# Editing a nanobody against a transglutaminase-like protein

The target is a transglutaminase-like domain-containing protein from an Alphaproteobacteria bacterium. The site is a stretch of strands rich in hydrophobic side chains, together with nearby loops and several arginines. Every structure and binding outcome here is computed, and none is measured.

Target sequence: MPVQPTIGRMSLSEAQAYLNGGLVGLDVFQLREGVPPISEALRSGRLRYERRDEEEHWKNIREIWADGFGDCEDLASAIAAELIFFRGHRAELRLFRVRPGLVHAVAVDLTTGEVYDPSRTGGMGAP

Starting nanobody: QVQLVETGGGLVQPGGSLKLSCAASGSISSGYVLGWYRQAPGKQRELVATMFPDDSTNSEDSVKGRFTISRDNAKNTVYLQMNSLKPEDTAVYYCNALRLGGGGGDYWGQGTQVTVSS

The two are predicted to dock like this:
Amino acid sequence: MPVQPTIGRMSLSEAQAYLNGGLVGLDVFQLREGVPPISEALRSGRLRYERRDEEEHWKNIREIWADGFGDCEDLASAIAAELIFFRGHRAELRLFRVRPGLVHAVAVDLTTGEVYDPSRTGGMGAP
Amino acid sequence: QVQLVETGGGLVQPGGSLKLSCAASGSISSGYVLGWYRQAPGKQRELVATMFPDDSTNSEDSVKGRFTISRDNAKNTVYLQMNSLKPEDTAVYYCNALRLGGGGGDYWGQGTQVTVSS
Repeated sequence: MPVQPTIGRMSLSEAQAYLNGGLVGLDVFQLREGVPPISEALRSGRLRYERRDEEEHWKNIREIWADGFGDCEDLASAIAAELIFFRGHRAELRLFRVRPGLVHAVAVDLTTGEVYDPSRTGGMGAP
Repeated sequence: QVQLVETGGGLVQPGGSLKLSCAASGSISSGYVLGWYRQAPGKQRELVATMFPDDSTNSEDSVKGRFTISRDNAKNTVYLQMNSLKPEDTAVYYCNALRLGGGGGDYWGQGTQVTVSS
């Protein structure tokens, strides 16, 4: 896998394209290889959403399981991959600047229109 | 904390048009995903159209080309323009505002009835 680009050097639309073309694809591959999906574990609290930003690295599904948590980009990429792999839906990660200095990620199911925000309390944003 | 009130529903003949309005009690111009949902009797509520914080939109396949979501930030109002209405569009329509990145602010209106009948 190519190394991830430096986070602070990309525009929002470039980061979104990179995550969808790279991380979501890697997550689909890992699901196909049998890595467990994270959605139920996020709902149950076995895996946590943490806003603490680990600079310069976006976690794939294996890393989310190893660490026990992910931020919004990590979890949104994994959720999009689960929608693609298990439901056969069109899905992607989207990034939005929700206020100055804060970028937030959601997974969008483009087939149904549903939006999954991994920061919702108690894992309520997992499918 | 955000109250949403839908208006504009009613009875219309097939092929007709309606425009729904959803007035918000506070600003919904940034940080929200705005949506219109509908629920027909005996069916689960389904998404109709979505507007993201960057003003991009998405709509459910059965309404694409016929329904358009829009907003007026000065009025804190979200709209659903419904054209070429069909009897299967009959439902209660709900406005939704989902606040991103804050542990969930998921606000719903009370709904407005749309009936498409000859």

Numbering runs sequentially along each chain, without an antibody scheme. Residues belong to the binder unless marked as the target's.

At the start, CDR2 gathers around target Phe96, while Val33 in CDR1 rests on target Val115. CDR3 reaches target Val98, Val106, Asp117 and Arg120. Each mutant is built on the running best and compared with it.

## L100V and G104K

Do these CDR3 edits damage binding?

Result: They do; predicted binding suffers badly.

Leu100 lies against target Val98, Val106 and Asp117, and Gly104 grazes target Arg120. The mutant has no reliable placement. Valine may be too short, or lysine may be repelled by the arginine.

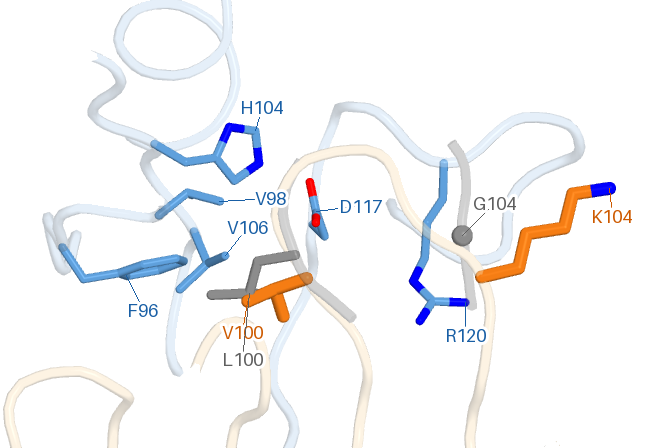
L100V and G104K near target Val98, Val106 and Arg120, with old side chains gray, new ones orange and target residues blue. Each close-up shows one of several predicted models, with close polar atoms joined by dashes; only those that persist from model to model count as bonds in the text.

## D54L

Is D54L, in CDR2, neutral for binding?

Result: No, it is predicted to be highly detrimental.

Asp54 sits against target Phe96. Leucine looks like a natural partner for that ring, yet no convincing complex emerges. The old contact alone doesn't explain why.

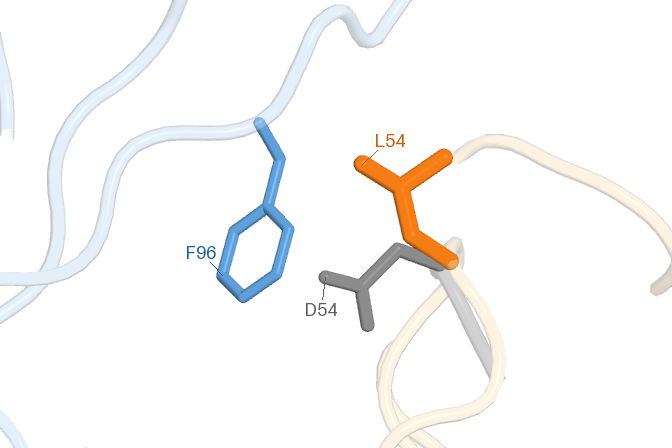
D54L beside target Phe96, with the mutant laid onto the earlier pose.

## L98Y and G104V

Which binds more strongly, this CDR3 mutant or the running best?

Result: Neither; they look equivalent in the prediction.

Tyr98 keeps leucine's contact with target Arg120 and adds target Asp117, while Val104 finds no lasting partner. The binder shifts, bringing Leu100 against target Phe96 and His104 and pairing Asp61 with target Arg90. These contacts bring no net gain, and the starting design stays.

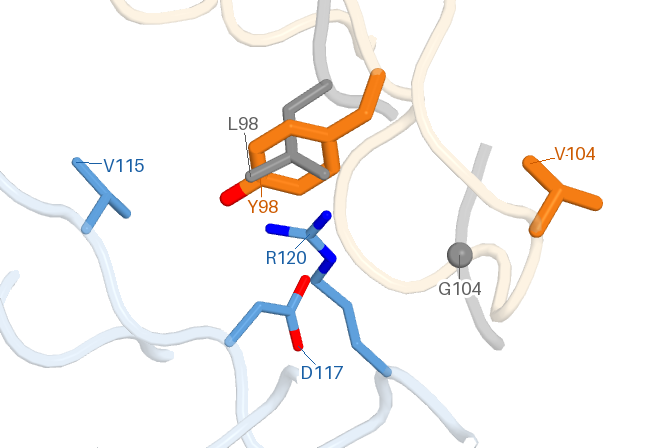
L98Y and G104V with target Val115, Asp117 and Arg120.

## L98I

Does L98I damage binding?

Result: It doesn't; predicted binding is stable.

Ile98 leaves target Arg120 and only brushes target Val115. Meanwhile, Ser56 hydrogen-bonds to target Arg94 and Leu100 meets target Phe96. Position 98 seems tolerant of bulky, uncharged side chains, but the edit is not kept.

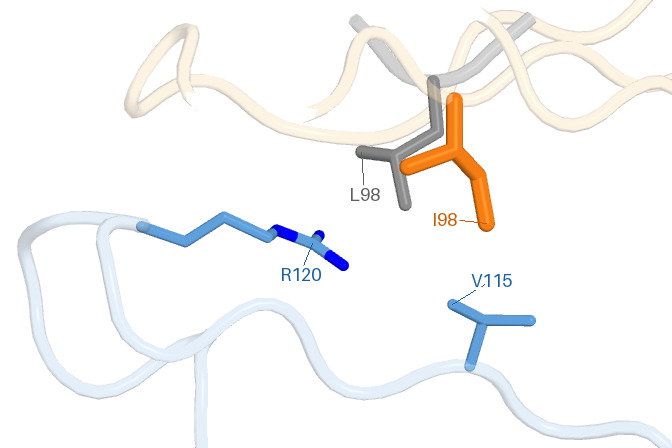
L98I with target Val115 and Arg120.

## V33R and P53I

Is this pair, in CDR1 and CDR2, neutral for binding?

Result: No, it is predicted to be very harmful.

Val33 and Pro53 make hydrophobic contacts with target Val115 and Phe96, respectively. With a charge added and proline's backbone constraint removed, the binder has no dependable docking position.

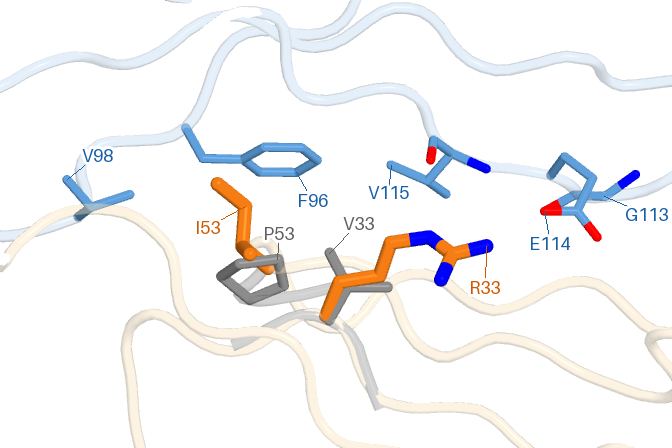
V33R and P53I near target Phe96 and Val115, with the mutant laid onto the earlier pose.

## V33R

Which binds more strongly, V33R alone or the running best?

Result: The running best, by a wide predicted margin.

Arginine by itself is enough to leave the complex uncertain, probably because a long, charged side chain fits poorly where valine meets target Val115. The effect of P53I remains unknown.

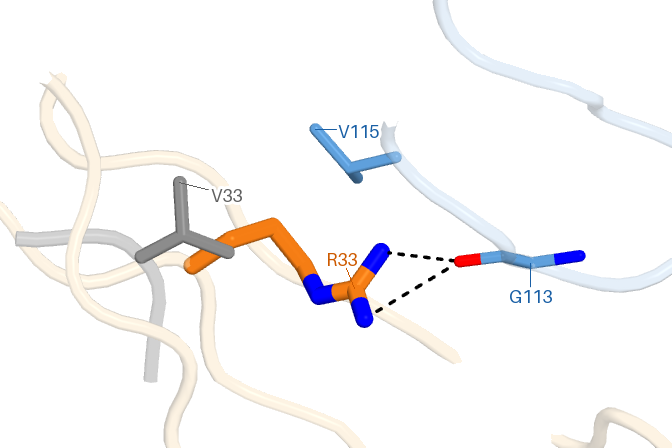
V33R with target Gly113 and Val115.

## G101A and G104D

Do these CDR3 edits damage binding?

Result: They don't; predicted binding improves, and this mutant becomes the running best.

Ala101 preserves glycine's backbone hydrogen bond to target Asp117 and adds contact with target His104. As the binder shifts, position 104 moves from grazing target Arg120 to grazing target Thr121. Replacing glycines may steady the loop, though neither edit can be credited alone.

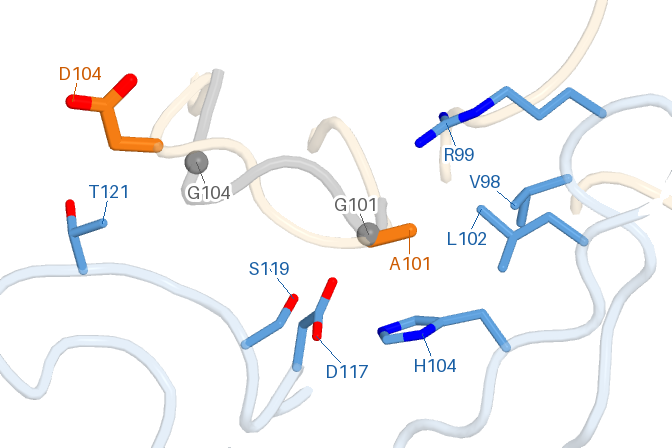
G101A and G104D with target residues including His104, Asp117 and Thr121.

## G31E and T50K

Is this pair, in CDR1 and CDR2, neutral for binding?

Result: No, it is predicted to be beneficial, and both edits carry forward.

Gly31 and Thr50 hardly reach the target. Glu31 now lies against target Val98 and forms a salt bridge with target Arg99, while Lys50 rests on target Val115. Target Arg94 loses contact with Phe52 but gains a salt bridge with Asp54. Longer reach and complementary charges plausibly share the credit.

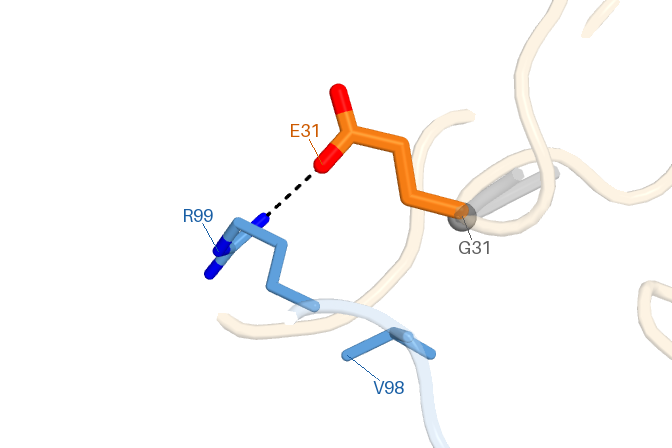
G31E with target Val98 and Arg99.

## L98D and G103R

Which binds more strongly, this CDR3 mutant or the running best?

Result: The running best is predicted to bind far more strongly.

Asp98 turns leucine's contact with target Arg120 into a salt bridge. Arg103 has no steady partner, where glycine skimmed that same arginine. Elsewhere, Asp54 and Ser56 release target Arg94, and Leu100 leaves target Val106. The new bridge apparently cannot offset those losses.

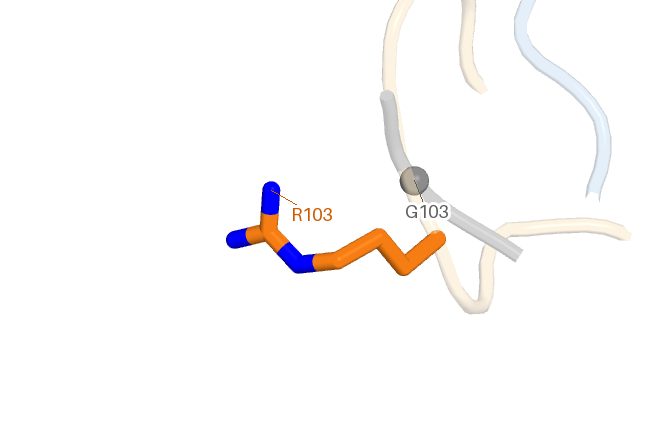
G103R, with no target residue close enough to be drawn.

## G102F

Does G102F, in CDR3, damage binding?

Result: It doesn't; predicted binding improves, making this the running best.

Gly102 only skims target Ser119, whereas the phenylalanine ring nestles against target Val98, Arg99 and Leu102. Backbone hydrogen bonds appear from Ala101 to target Arg51 and from Asp104 to target Arg120.

In exchange, Leu100 leaves target Val98, and target Arg120 loses its contact with Leu98 and its salt bridge with Asp106. Covering the nonpolar patch seems worth that price.

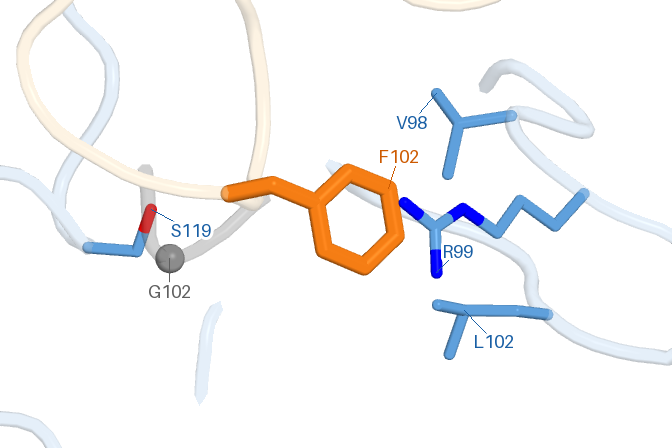
G102F with target Val98, Arg99, Leu102 and Ser119.

## L98R and D104T

Are these CDR3 edits neutral for binding?

Result: No, they are predicted to be strongly detrimental.

Leu98, by now resting on target Val115, becomes a positive charge close to target Arg120. Thr104 loses aspartate's hydrogen bonds to target Arg120 and Thr121. Leu100 also leaves target Val106, and Phe102 leaves target Val98. Repulsion and lost polar anchoring could both contribute.

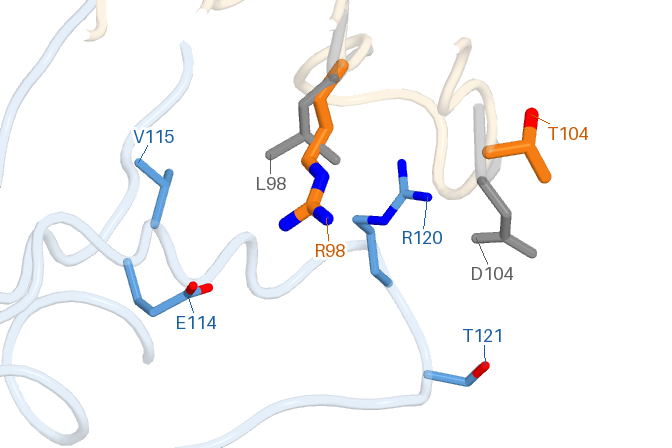
L98R and D104T with target Glu114, Val115, Arg120 and Thr121.

## G105E and D106W

Which binds more strongly, this CDR3 mutant or the running best?

Result: The running best leads by a large predicted margin.

Both original residues just brush target Arg120. Trp106 leans on it, while Glu105 finds no stable partner. Despite gains at Glu31 and Tyr37, Leu100 loses target Val106, Phe102 loses target Val98, and Asp104 loses its backbone bond to target Arg120. The pair seems to unseat the loop's middle.

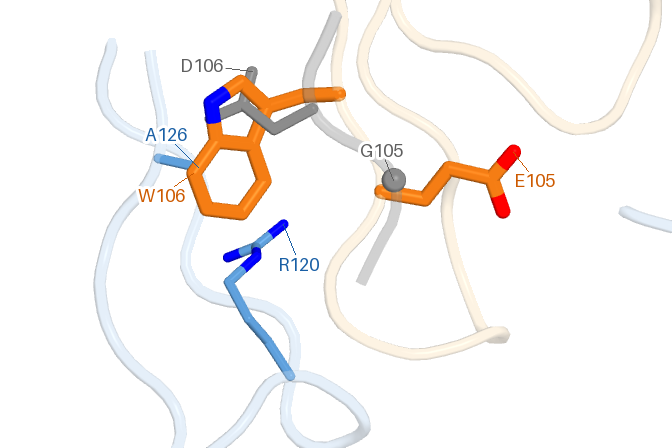
G105E and D106W with target Arg120 and Ala126.

## F52L and S56K

Do these CDR2 edits damage binding?

Result: They do; predicted binding falls sharply.

Phe52 spans target Phe96, Val108 and Val115, but the smaller leucine makes only glancing contacts. Lys56 gives up serine's hydrogen bond to target Arg94 and brings a like charge toward it. Ala101 also loses its bond to target Arg51. Either edit could be responsible.

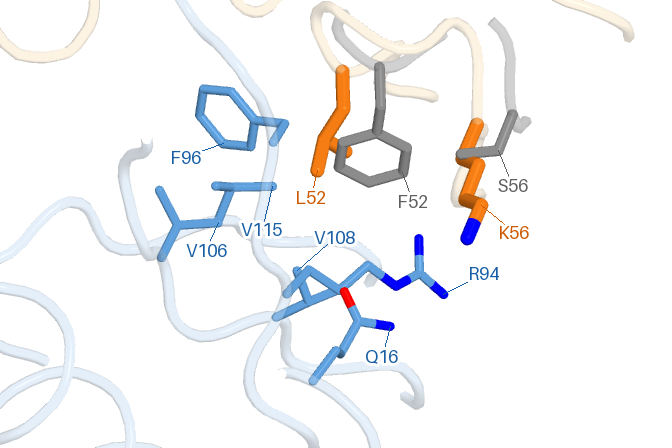
F52L and S56K with target residues including Arg94, Phe96, Val108 and Val115.

## S56T and F102M

Is this pair, in CDR2 and CDR3, neutral for binding?

Result: No, it is predicted to be detrimental.

Thr56 retains the hydrogen bond to target Arg94. Met102 keeps target Arg99 and Leu102 but loses target Val98, which Leu100 picks up. The binder's Arg99 also moves away from the target's Arg99, yet the mutant still trails. Losing the broad ring is a plausible cause, although S56T may contribute.

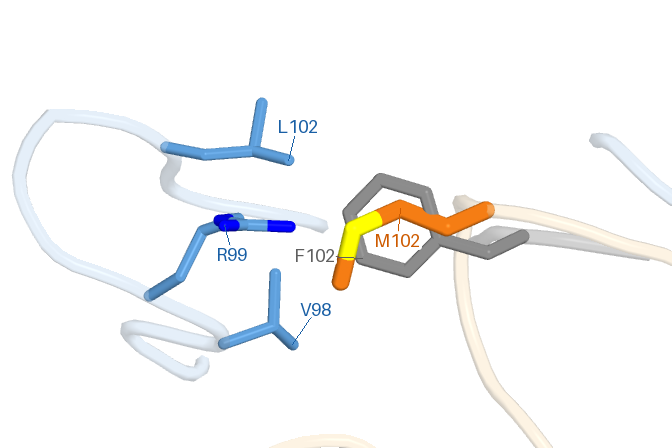
F102M with target Val98, Arg99 and Leu102.

## L100V and F102M

Which binds more strongly, this CDR3 mutant or the running best?

Result: The running best is expected to be much stronger.

Val100 holds target Phe96 but misses target Val106, and Met102 retains only target Arg99. Phe52 regains target Arg94 as Asp54 loses its salt bridge there. Trimming both side chains probably leaves the hydrophobic surface poorly covered.

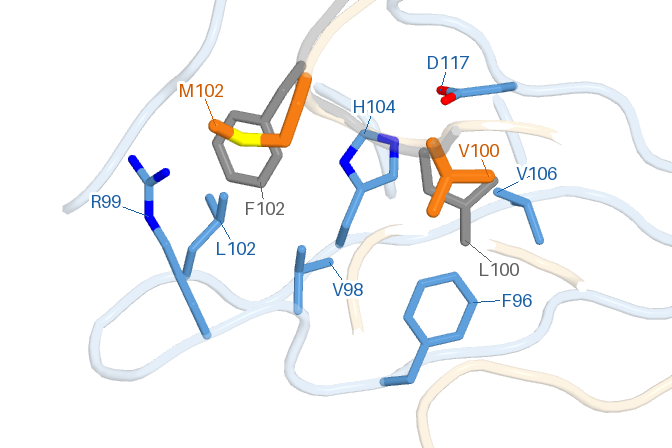
L100V and F102M with target residues including Phe96, Val98, Leu102 and Val106.

## D54S and S56Y

Do these CDR2 edits damage binding?

Result: They do; predicted binding suffers severely.

Asp54 and Ser56 both hold target Arg94, and Asp54 also touches target Phe96. The mutant yields no trustworthy arrangement. Serine cannot form the salt bridge, and tyrosine may be too bulky for serine's place.

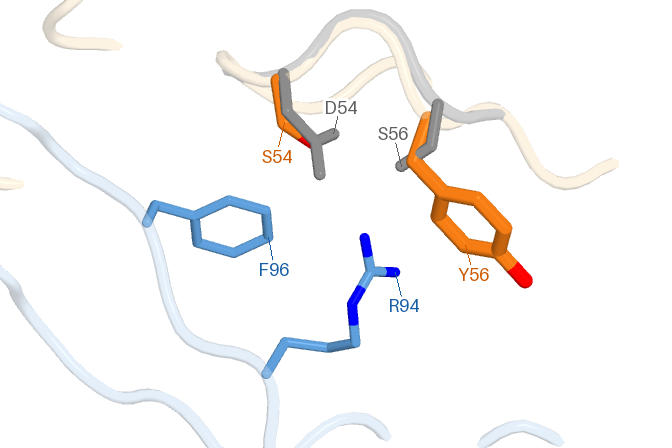
D54S and S56Y near target Arg94 and Phe96, with the mutant laid onto the earlier pose.

## D54Q and L100Y

Is this pair, in CDR2 and CDR3, neutral for binding?

Result: No, the predicted loss is large.

Again the binder cannot be placed with confidence. Glutamine removes the charge facing target Arg94, and tyrosine may crowd the spot where Leu100 meets target Phe96 and Val106.

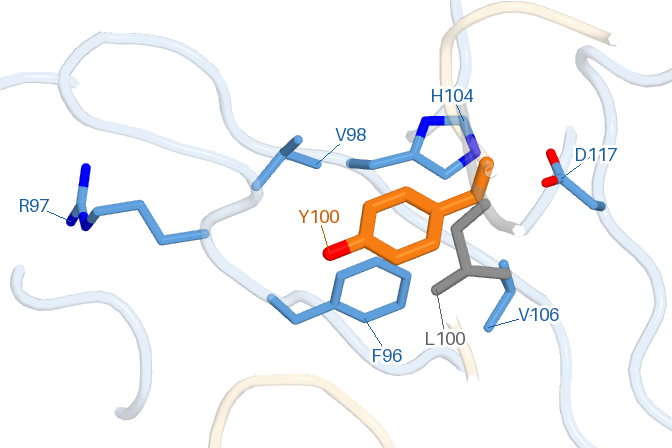
L100Y with target residues including Phe96, Val98 and Val106.

## What this target wants

The overall best carries G31E, T50K, G101A, G102F and G104D. It has a confidently modelled interface and is predicted to bind far better than the start.

Final nanobody: QVQLVETGGGLVQPGGSLKLSCAASGSISSEYVLGWYRQAPGKQRELVAKMFPDDSTNSEDSVKGRFTISRDNAKNTVYLQMNSLKPEDTAVYYCNALRLAFGDGDYWGQGTQVTVSS

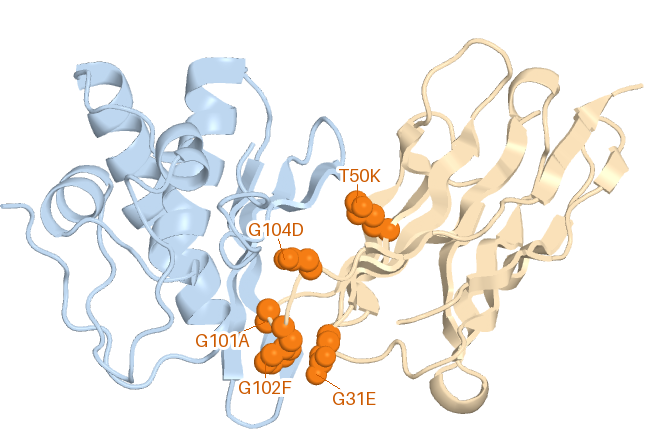
The whole final complex, with the target pale blue, the binder pale orange and side chains that differ from the start as orange spheres.

The predictions favor hydrophobic cover over the target's strands: Phe52 and Pro53 against target Phe96, Leu100 against target Phe96 and Val106, and an aromatic ring at 102 over target Val98 and Leu102. Phe102 is the only gain traced to a single edit. Lys50 supplies reach to target Val115, and the small Ala101 touches target His104 while its backbone bonds to target Arg51 and Asp117.

Around that core, they favor acidic and small polar side chains. Glu31 faces target Arg99, Asp54 and Ser56 hold target Arg94, and Asp104 bonds to target Arg120 and Thr121.

They disfavor arginine at 33 and leucine at 54, and every mutant replacing Asp54 fares much worse. Evidence from paired edits also argues against charge at 98, a smaller side chain at 52, resizing Leu100, and adding positive charge near the target's arginines. Even a new salt bridge or aromatic contact appears to be a poor trade when Leu100 slips off target Val106.